# Fitting an Antibody to a Bacterial SHSP Domain

The target was an SHSP domain-containing protein from bacteria. Small heat shock proteins are best known as chaperones that help keep damaged proteins from clumping together. Every structure and every binding outcome below was computed, not measured, so each one is a prediction.

Target sequence: MLDQNQIDKDQTDAPVDIFESGKKTRVIVELAGVNEEDIRIDLSEDILIISASRGNQSYYKDVKLPRPSEGISGKIYNNGVLEVTLN

The binder was an antibody Fv, the paired variable domains of a heavy chain and a light chain. Its contacts came mostly from the CDRs, the loops that vary between antibodies. Residues are numbered sequentially along each chain as shown.

Starting antibody: VH: QVQLQQSGAELAKPGASVNLSCKASGYTFTHYVTHWVKQRPGQGLEWIGYIYLRLDSVSYNQQFKDKATLTADKSSSTAYMQLSRLTYEDSSVYYCARPDDENLPPYWLMAVWGTGTTVTVSS VL: DVLMTQIPLSLPVSLGDQASISCRSSQNLLDFEGNLQAEWYLQKPGQSPKLLIYKNVNRASGVPDRFSGSGSGTDFTLKISRVEAEDLGVYYCFQNLRRPKTFGSGTKLEIK

The two are predicted to dock like this:
């Protein structure tokens, strides 16, 4: 049973921190309780989407980057925290 | 499977503007891009750009930056493209395309296509 | 802009033949994870394009396994192991790594 308003609320409220240093952007997301192999990272220009599935629930976070990125250069998941490095 | 309903054929004079629409049926999320693609009669495909509604993010092919304006209405799951200052070179079929809901991610694929809207620019 | 060059422009075949269509990009299409961001589309006469292959090697949903993609860096190939009548039409390669996203010029697969 899917309600239009409930579907829009499936996105997690996970905190996201963005740090820039030179040409690199680091995106830090709290994403506890998932298996690393189920984490998907999708990038298109200035849109970064981080998703993961657990049971019947989907974790989903879209992030608008400060500027378009040339690509993902790093991905580290440790202690429930995901760090994505972009150029 | 998601289906895309594109608006009907447009007949316009040079210098006019037209608004094209692309409505997704059976879809309730806005977490994807909608692409627009041009095809002149008997010719190949040209990527115009995309819009990602949730973040108000648009990407344009530079060739179309002053020709096309991409917008969307999240509440109706409808993407729009306005073509301005029409010339005879704008006579084409215009497609919208997006990922299928069942195949997310990736959120950028042109997995589902509309049937196209024909725009004819004639005096 | 990334130029996508398709060869051949026209490919006459008999049903049951193997077909091979080539595409070359003017820039390397490898992403961070080593995936080639190349796609293949088929447009049958009077129809919208249909996605066949994404990330060079992945078949889209519902695409028969007689279609396969391969390649490296800047060179990509679409193979059809046994051409059927429903496979006739124009094939386009497409790169989805660099802005603007760009199509190849097309290869028409047609009966001899």
């Amino acid at each position: 049973m899917l309600d239009q308003n409930q579907i829009d609320k499936d996105q997690t409220d996970a905190p996201v921190d963005i740090f820039e240093s030179g040409k690199k952007t680091r995106v830090i997301v709290e994403l506890a309780g998932v298996n690393e192999e189920d984490i998907r990272i999708d990038l298109s220009e200035d849109i970064l989407i981080i998703s993961a599935s657990r049971g019947n629930q989907s974790y989903y976070k879209d992030v608008k980057l400060p500027r378009p990125s040339e690509g993902i250069s790093g991905k580290i998941y440790n202690n429930g925290v995901l760090e994505v490095t972009l150029n | 499977q998601v289906q895309l309903q594109q608006s009907g054929a447009e007949l316009a004079k040079p210098g006019a503007s037209v608004n094209l629409s692309c409505k997704a049926s059976g879809y309730t999320f806005t977490h994807y891009v909608t692409h627009w693609v041009k095809q002149r009669p008997g010719q190949g495909l040209e990527w115009i750009g995309y819009i990602y509604l949730r973040l108000d993010s648009v990407s344009y092919n530079q060739q179309f930056k002053d020709k096309a304006t991409l917008t969307a209405d999240k509440s109706s799951s409808t993407a729009y493209m306005q073509l301005s200052r029409l010339t005879y070179e704008d006579s084409s079929v215009y497609y919208c395309a997006r990922p299928d809901d069942e195949n997310l991610p990736p959120y950028w694929l042109m997995a589902v296509w509309g049937t196209g809207t024909t725009v004819t620019v004639s005096s | 802009d990334v130029l996508m060059t398709q060869i051949p422009l026209s490919l006459p075949v008999s049903l049951g033949d193997q077909a091979s269509i080539s595409c070359r990009s003017s820039q390397n299409l490898l992403d961070f994870e080593g995936n080639l961001q190349a796609e293949w589309y088929l447009q049958k006469p009077g129809q919208s394009p249909k996605l066949l292959i994404y990330k060079n090697v992945n078949r889209a949903s519902g695409v028969p396994d007689r279609f396969s993609g391969s390649g490296s860096g800047t060179d990509f190939t679409l193979k059809i192991s046994r051409v059927e009548a429903e496979d006739l039409g124009v094939y386009y390669c497409f790169q989805n790594l660099r802005r603007p996203k760009t199509f190849g010029s097309g290869t028409k697969l047609e009966i001899k």

The target's site was mostly β-strand. It offered greasy side chains (I41, L43, I47, I49, I72) among acidic ones (D42, E45, D46, D62), with K64 and Y60 nearby. Each mutant below was compared with the baseline, the best design so far.

## Heavy-chain T28S

T28, in the first heavy-chain CDR, had no lasting contact with the target. The mutation to serine kept a hydroxyl group and removed a methyl. Predicted binding was unchanged, and the baseline stayed as it was. In the model, S28 hydrogen-bonded to target Q4, a contact that probably added little at the edge of the interface.

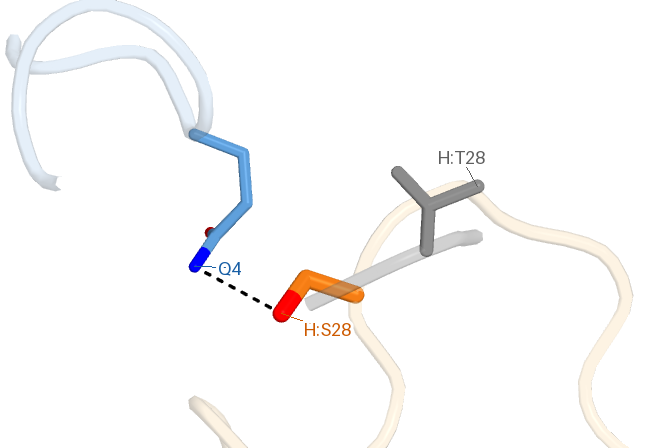
Heavy-chain T28S near target Q4, with the old side chain in gray, the new one in orange and target residues in blue. These views use one predicted model apiece and draw its polar contacts as dashes; only those that persist from model to model count as bonds in the text.

## Light-chain R99S

R99, in the third light-chain CDR, lay against target E45 and formed a salt bridge with it. Serine is short and uncharged. The mutant was predicted to be neutral, so the baseline was kept. S99 still hydrogen-bonded to E45, while heavy-chain H31 gained a hydrogen bond to D8 and light-chain R98 gained one to the backbone of E70. These may have offset the lost salt bridge.

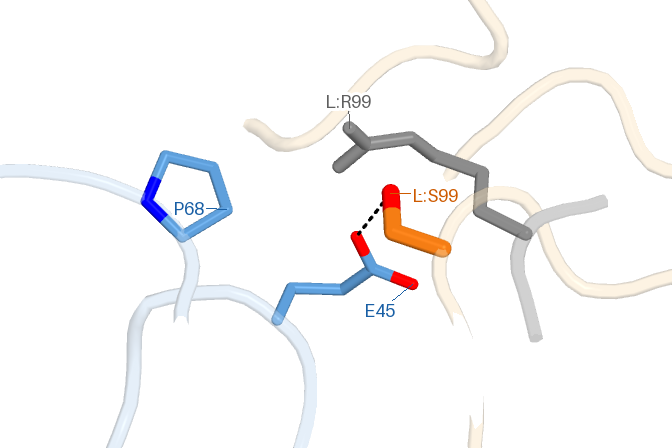
Light-chain R99S beside target E45 and P68.

## Heavy-chain D56S/Y107Q

D56, in the second heavy-chain CDR, only grazed target K64. Y107, in the third, rested against D42, I49 and Y60 and hydrogen-bonded to S51. This mutant was less likely to bind, by the model, and was dropped. S56 had no lasting contact, and Q107 kept only I49. The antibody also shifted, losing contacts made by heavy-chain Y52 and L55 and light-chain F32. Glutamine's lack of an aromatic ring may have mattered, but the two mutations were not separated.

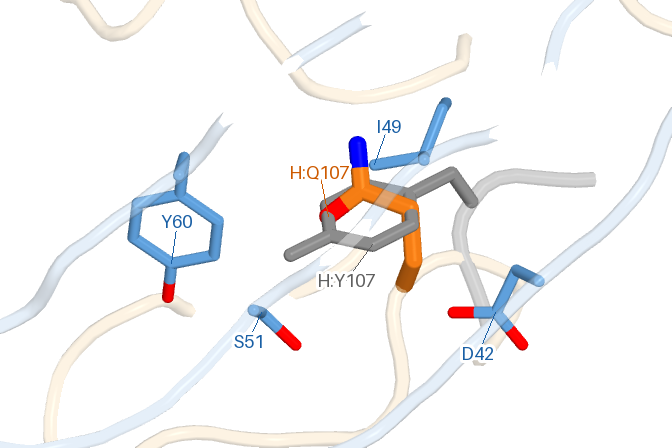
Heavy-chain Y107Q near target D42, I49, S51 and Y60.

## Heavy-chain Y52H

Y52, in the second heavy-chain CDR, sat against target I47 and D62 and hydrogen-bonded to Y60 and D62. Histidine is also aromatic, but smaller. Predicted binding was greatly reduced, and the baseline stood. The model could not place this mutant reliably, so its new contacts can't be read. Histidine's different size and polar groups probably failed to replace what tyrosine supplied.

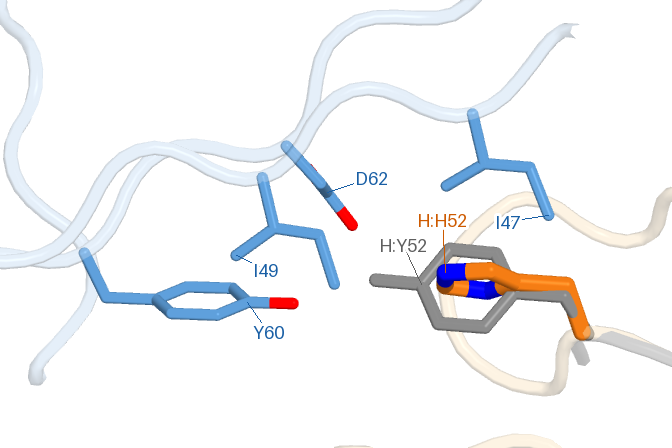
Heavy-chain Y52H, laid onto the earlier pose, near target I47, I49, Y60 and D62.

## Heavy-chain S57L/P105G

S57, in the second heavy-chain CDR, hydrogen-bonded to target D46 and touched I47. P105, in the third, made only slight contact with D42 and S51. The pair of mutations was predicted to be strongly deleterious and was not carried forward. No dependable arrangement emerged. Leucine cannot hydrogen-bond to D46 through its side chain, which may have contributed, though the effect of P105G was not isolated.

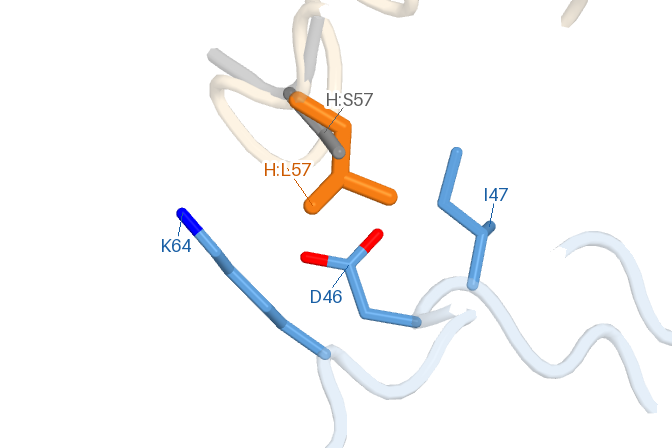
Heavy-chain S57L, laid onto the earlier pose, near target D46, I47 and K64.

## Heavy-chain Y52F

This mutation returned to Y52, which contacted I47 and D62 and hydrogen-bonded to Y60 and D62. Phenylalanine keeps the ring and removes only the hydroxyl. The mutant was far less likely to bind, by the model, and the baseline remained. Again the predicted placement was too uncertain to yield contacts. Because this was a single change, it suggests that the ring alone was not enough and that the hydroxyl mattered.

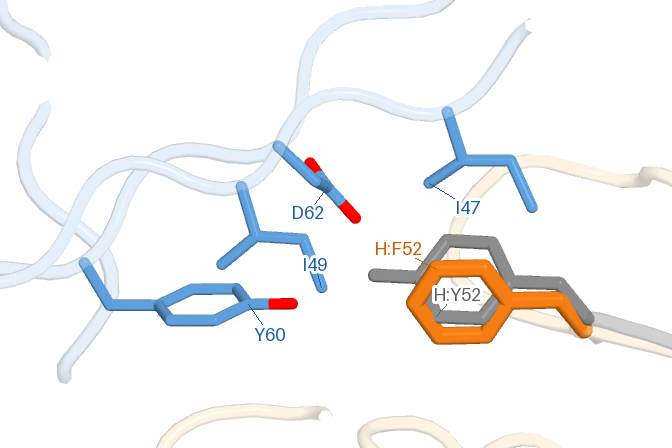
Heavy-chain Y52F, laid onto the earlier pose, near target I47, I49, Y60 and D62.

## Heavy-chain F29G/Y107I

F29, in the first heavy-chain CDR, had no lasting target contact. Y107 touched D42, I49 and Y60 and hydrogen-bonded to S51. Glycine replaced the first and isoleucine the second. The mutant was predicted to bind much worse, so neither mutation was kept. Its pose was unreliable. Isoleucine is greasy but has neither a ring nor a hydroxyl, a plausible part of the loss, although F29G came with it.

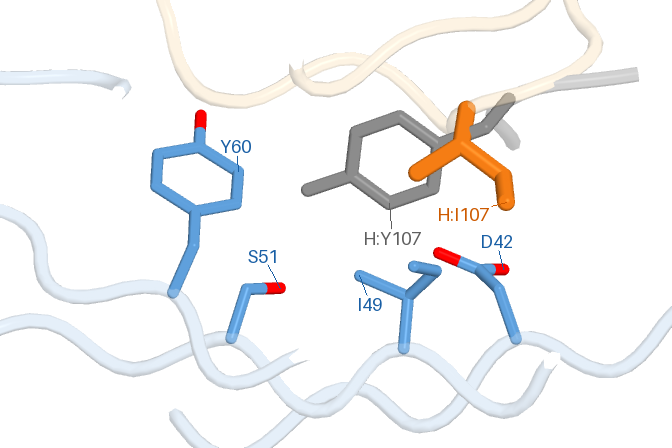
Heavy-chain Y107I near target D42, I49, S51 and Y60.

## Heavy-chain Y50N/R54E

Both residues belonged to the second heavy-chain CDR. Y50 hydrogen-bonded to S44, through both its side chain and its backbone, and rested against S44 and I47. R54 formed a salt bridge with D62. Together the mutations caused a large predicted loss, and the baseline was retained. The model gave no trustworthy contacts for the mutant. Placing a negative glutamate where arginine had faced D62 probably brought like charges together, but Y50N may have shared the blame.

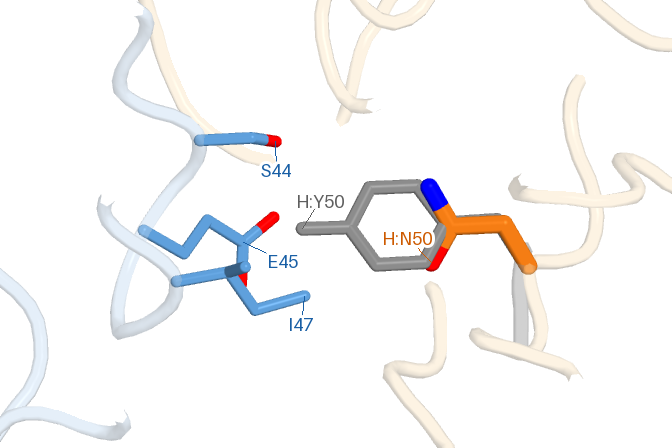
Heavy-chain Y50N, laid onto the earlier pose, near target S44, E45 and I47.

## Light-chain R99H

R99 still paired with target E45 through a salt bridge. Histidine is smaller and often uncharged. Predicted binding was unchanged, and R99 stayed in the baseline. H99 hydrogen-bonded to E45 and lay against it, while light-chain K101 formed a salt bridge with the same residue. That neighboring positive charge may have made up for the arginine.

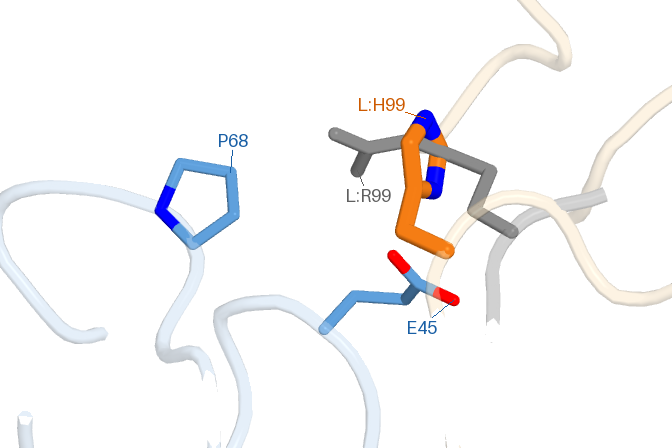
Light-chain R99H beside target E45 and P68.

## Heavy-chain H31S/Y52W

H31, in the first heavy-chain CDR, brushed against target Y60. Y52 held its contacts with I47, Y60 and D62. Here serine replaced the histidine and tryptophan the tyrosine. The mutant was predicted to bind far worse, and both mutations were discarded. Its placement could not be trusted. Tryptophan is aromatic but bulkier than tyrosine and lacks the hydroxyl, so a poor fit is likely, with some doubt left by H31S.

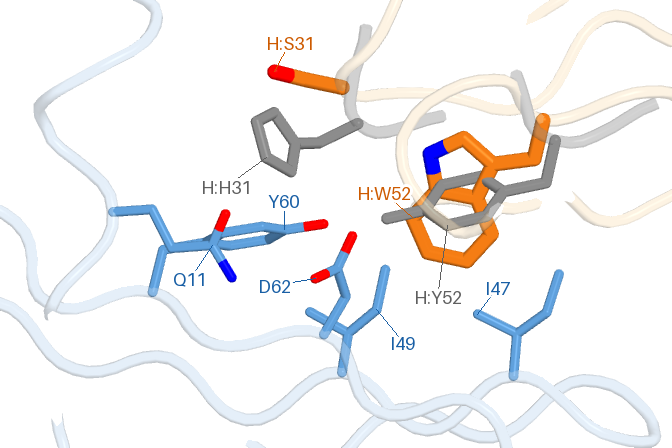
Heavy-chain H31S/Y52W, laid onto the earlier pose, near target Q11, I47, I49, Y60 and D62.

## Heavy-chain L55M

L55, in the second heavy-chain CDR, nestled against target I47, D62, V63 and K64. Methionine is also greasy, but more flexible. The single mutation was predicted to be strongly deleterious, so L55 stayed. The model found no reliable pose. Methionine's flexibility may have played a part, but the contacts don't explain so large an effect from so mild a change.

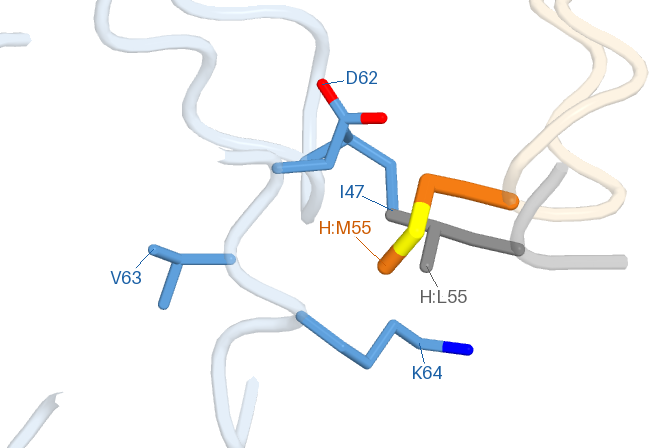
Heavy-chain L55M near target I47, D62, V63 and K64.

## Light-chain E33F/A38V

Both residues sat in the first light-chain CDR, and neither had a lasting target contact. Phenylalanine replaced a charged side chain, and valine slightly enlarged a small one. This mutant was predicted to bind better, and both mutations entered the baseline. F33 now rested against I41 and I72, while V38 still touched nothing on the target. Greasy contact by F33 is the likelier source of the gain, though the two were never tested apart.

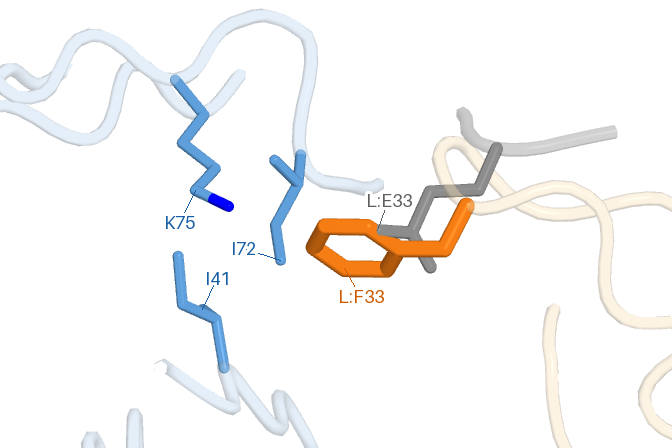
Light-chain E33F near target I41, I72 and K75.

## Heavy-chain L55R/W108I

In the updated baseline, L55 touched target D62 and K64. W108, in the third heavy-chain CDR, lay against L43, S44, I47 and I49. Arginine and isoleucine took their places. Predicted binding was greatly reduced, and the baseline did not change. No dependable contacts could be read. Arginine's positive charge near K64 and the loss of tryptophan's broad ring may both have hurt.

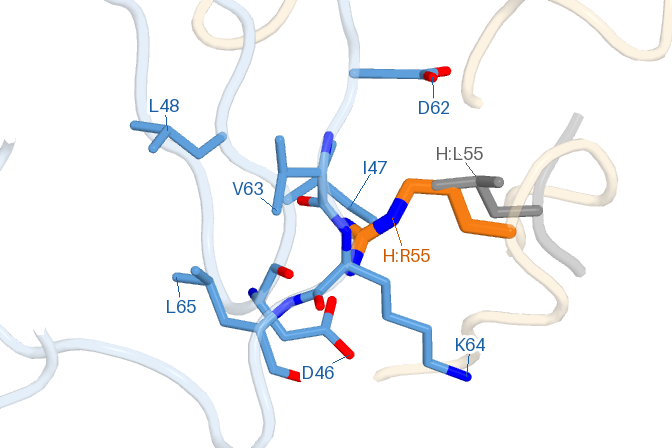
Heavy-chain L55R, laid onto the earlier pose, near target D46, I47, L48, D62, V63, K64 and L65.

## Heavy-chain Y107F/W108F

Y107 contacted D42, I49 and Y60 and hydrogen-bonded to S51, while W108 covered L43, S44, I47 and I49. Both became phenylalanine. The mutant was more likely to bind, by the model, and became the new baseline. F107 kept I49 and Y60 but lost the bond to S51. F108 kept all of W108's contacts and added D42. Nearby, L55 gained a backbone hydrogen bond to K64. Two aromatic, nonpolar side chains seem to have suited this greasy patch, but their separate shares are unknown.

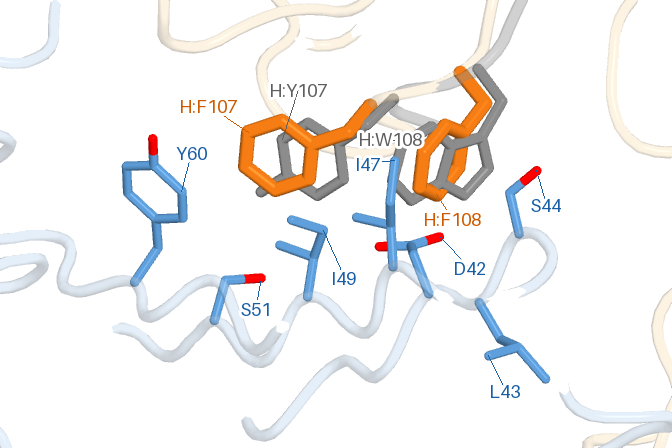
Heavy-chain Y107F/W108F near target D42, L43, S44, I47, I49, S51 and Y60.

## Heavy-chain F107M/light-chain F32K

F107 now rested against I49 and Y60. F32, in the first light-chain CDR, touched I72, S73 and G74. Methionine and lysine replaced them. The result was a large predicted loss, and the baseline held. M107 kept both of its contacts, and K32 kept I72 and S73. The contacts therefore account poorly for the drop, though swapping two aromatic rings for flexible chains may have weakened the fit.

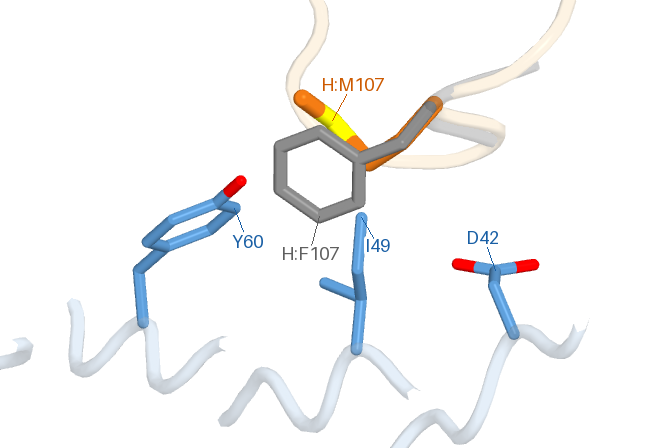
Heavy-chain F107M near target D42, I49 and Y60.

## Light-chain R99S on the updated baseline

This mutation had been tried before, but now its surroundings differed. R99 again formed a salt bridge with E45. This time the mutant was predicted to be beneficial, and S99 joined the baseline. S99 hydrogen-bonded to E45 and lay against it, while heavy-chain L104 moved from L2 to S58. The smaller side chain may have suited the altered interface, but the contacts don't settle why the outcome changed.

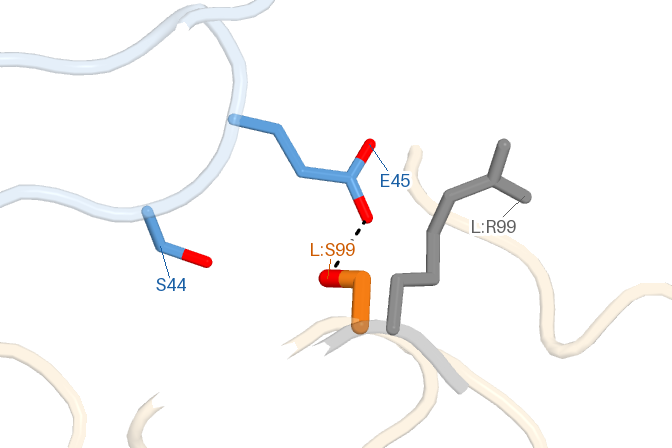
Light-chain R99S near target S44 and E45 in the updated design.

## Heavy-chain H31Y

H31 had no lasting target contact in this baseline. Tyrosine is larger, with an aromatic ring and a hydroxyl. Predicted binding held level, so H31 was retained. Y31 reached D8, but the antibody shifted and L104 lost its contact with S58. One contact may simply have been traded for another.

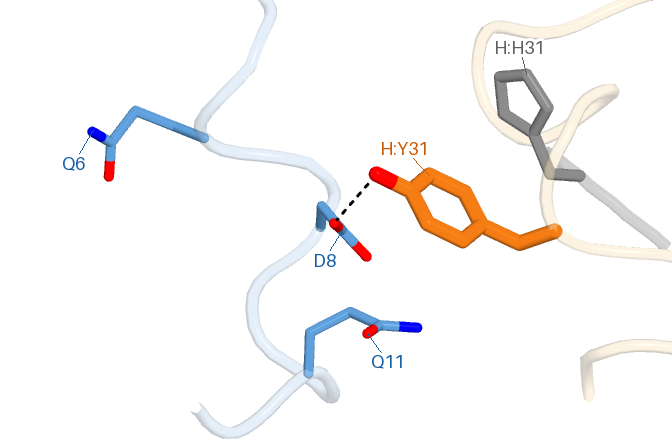
Heavy-chain H31Y near target Q6, D8 and Q11.

## Light-chain F32L/K101T

F32 touched I72, S73 and G74, and K101, in the third light-chain CDR, hydrogen-bonded to S44. Leucine and threonine replaced them. The mutant was predicted to bind far worse and was rejected. L32 had no lasting contact, and T101 only skimmed N78 and N79. The pose shifted, costing heavy-chain Y50 its side-chain hydrogen bond to S44 and Y52 its bond to Y60. Losing the aromatic ring probably mattered, but K101T was not tested alone.

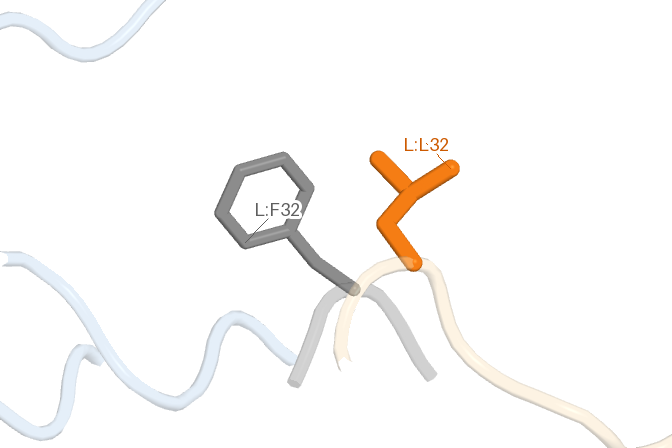
Light-chain F32L, with the old binder laid onto the new pose and no target residue close enough to be drawn.

## The final design

The best design was the baseline carrying light-chain E33F/A38V/R99S and heavy-chain Y107F/W108F. It was predicted to bind far better than the starting antibody, and its modelled interface was confident.

Final antibody: VH: QVQLQQSGAELAKPGASVNLSCKASGYTFTHYVTHWVKQRPGQGLEWIGYIYLRLDSVSYNQQFKDKATLTADKSSSTAYMQLSRLTYEDSSVYYCARPDDENLPPFFLMAVWGTGTTVTVSS VL: DVLMTQIPLSLPVSLGDQASISCRSSQNLLDFFGNLQVEWYLQKPGQSPKLLIYKNVNRASGVPDRFSGSGSGTDFTLKISRVEAEDLGVYYCFQNLRSPKTFGSGTKLEIK

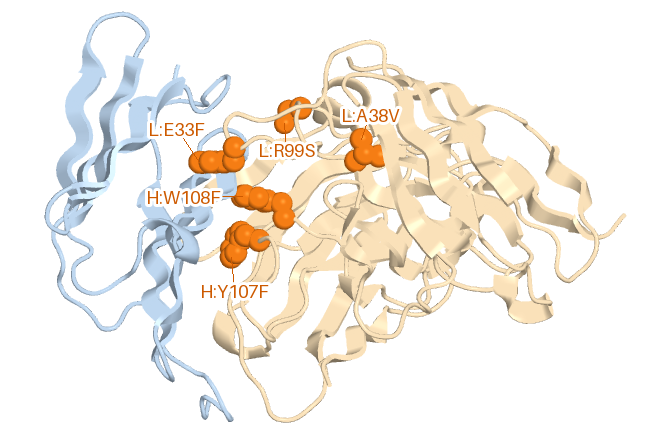
The whole final complex, with the target in pale blue, the binder in pale orange and the changed side chains as orange spheres.

## What this target wants from a binder

The predictions favored keeping the second heavy-chain CDR largely intact. Position 52 wanted tyrosine: phenylalanine and histidine each failed alone, and tryptophan failed alongside H31S. Its ring met I47, and its hydroxyl suited the polar groups of Y60 and D62. Position 55 wanted leucine, since even methionine was predicted to be costly. Y50, R54 and S57 also made sensible contacts, with S44, D62 and D46 respectively, but their mutations were tested only in pairs.

In the third heavy-chain CDR, the predictions favored phenylalanine at 107 and 108, against I47, I49 and Y60. Glutamine, isoleucine and methionine at 107, and isoleucine at 108, all appeared in losing mutants, though always with a second mutation.

On the light chain, aromatic residues at 32 and 33 suited the area around I72, again with the doubt that comes from paired changes. Position 99 was forgiving: arginine, histidine and serine could all meet E45, and serine was favored once the rest of the interface had changed.

The main things to avoid were losing the hydroxyl at 52, altering L55, and giving up aromatic rings at the center. A negative charge facing D62 also looked unwise. Changes at the rim, such as T28S and H31Y, were predicted to matter little.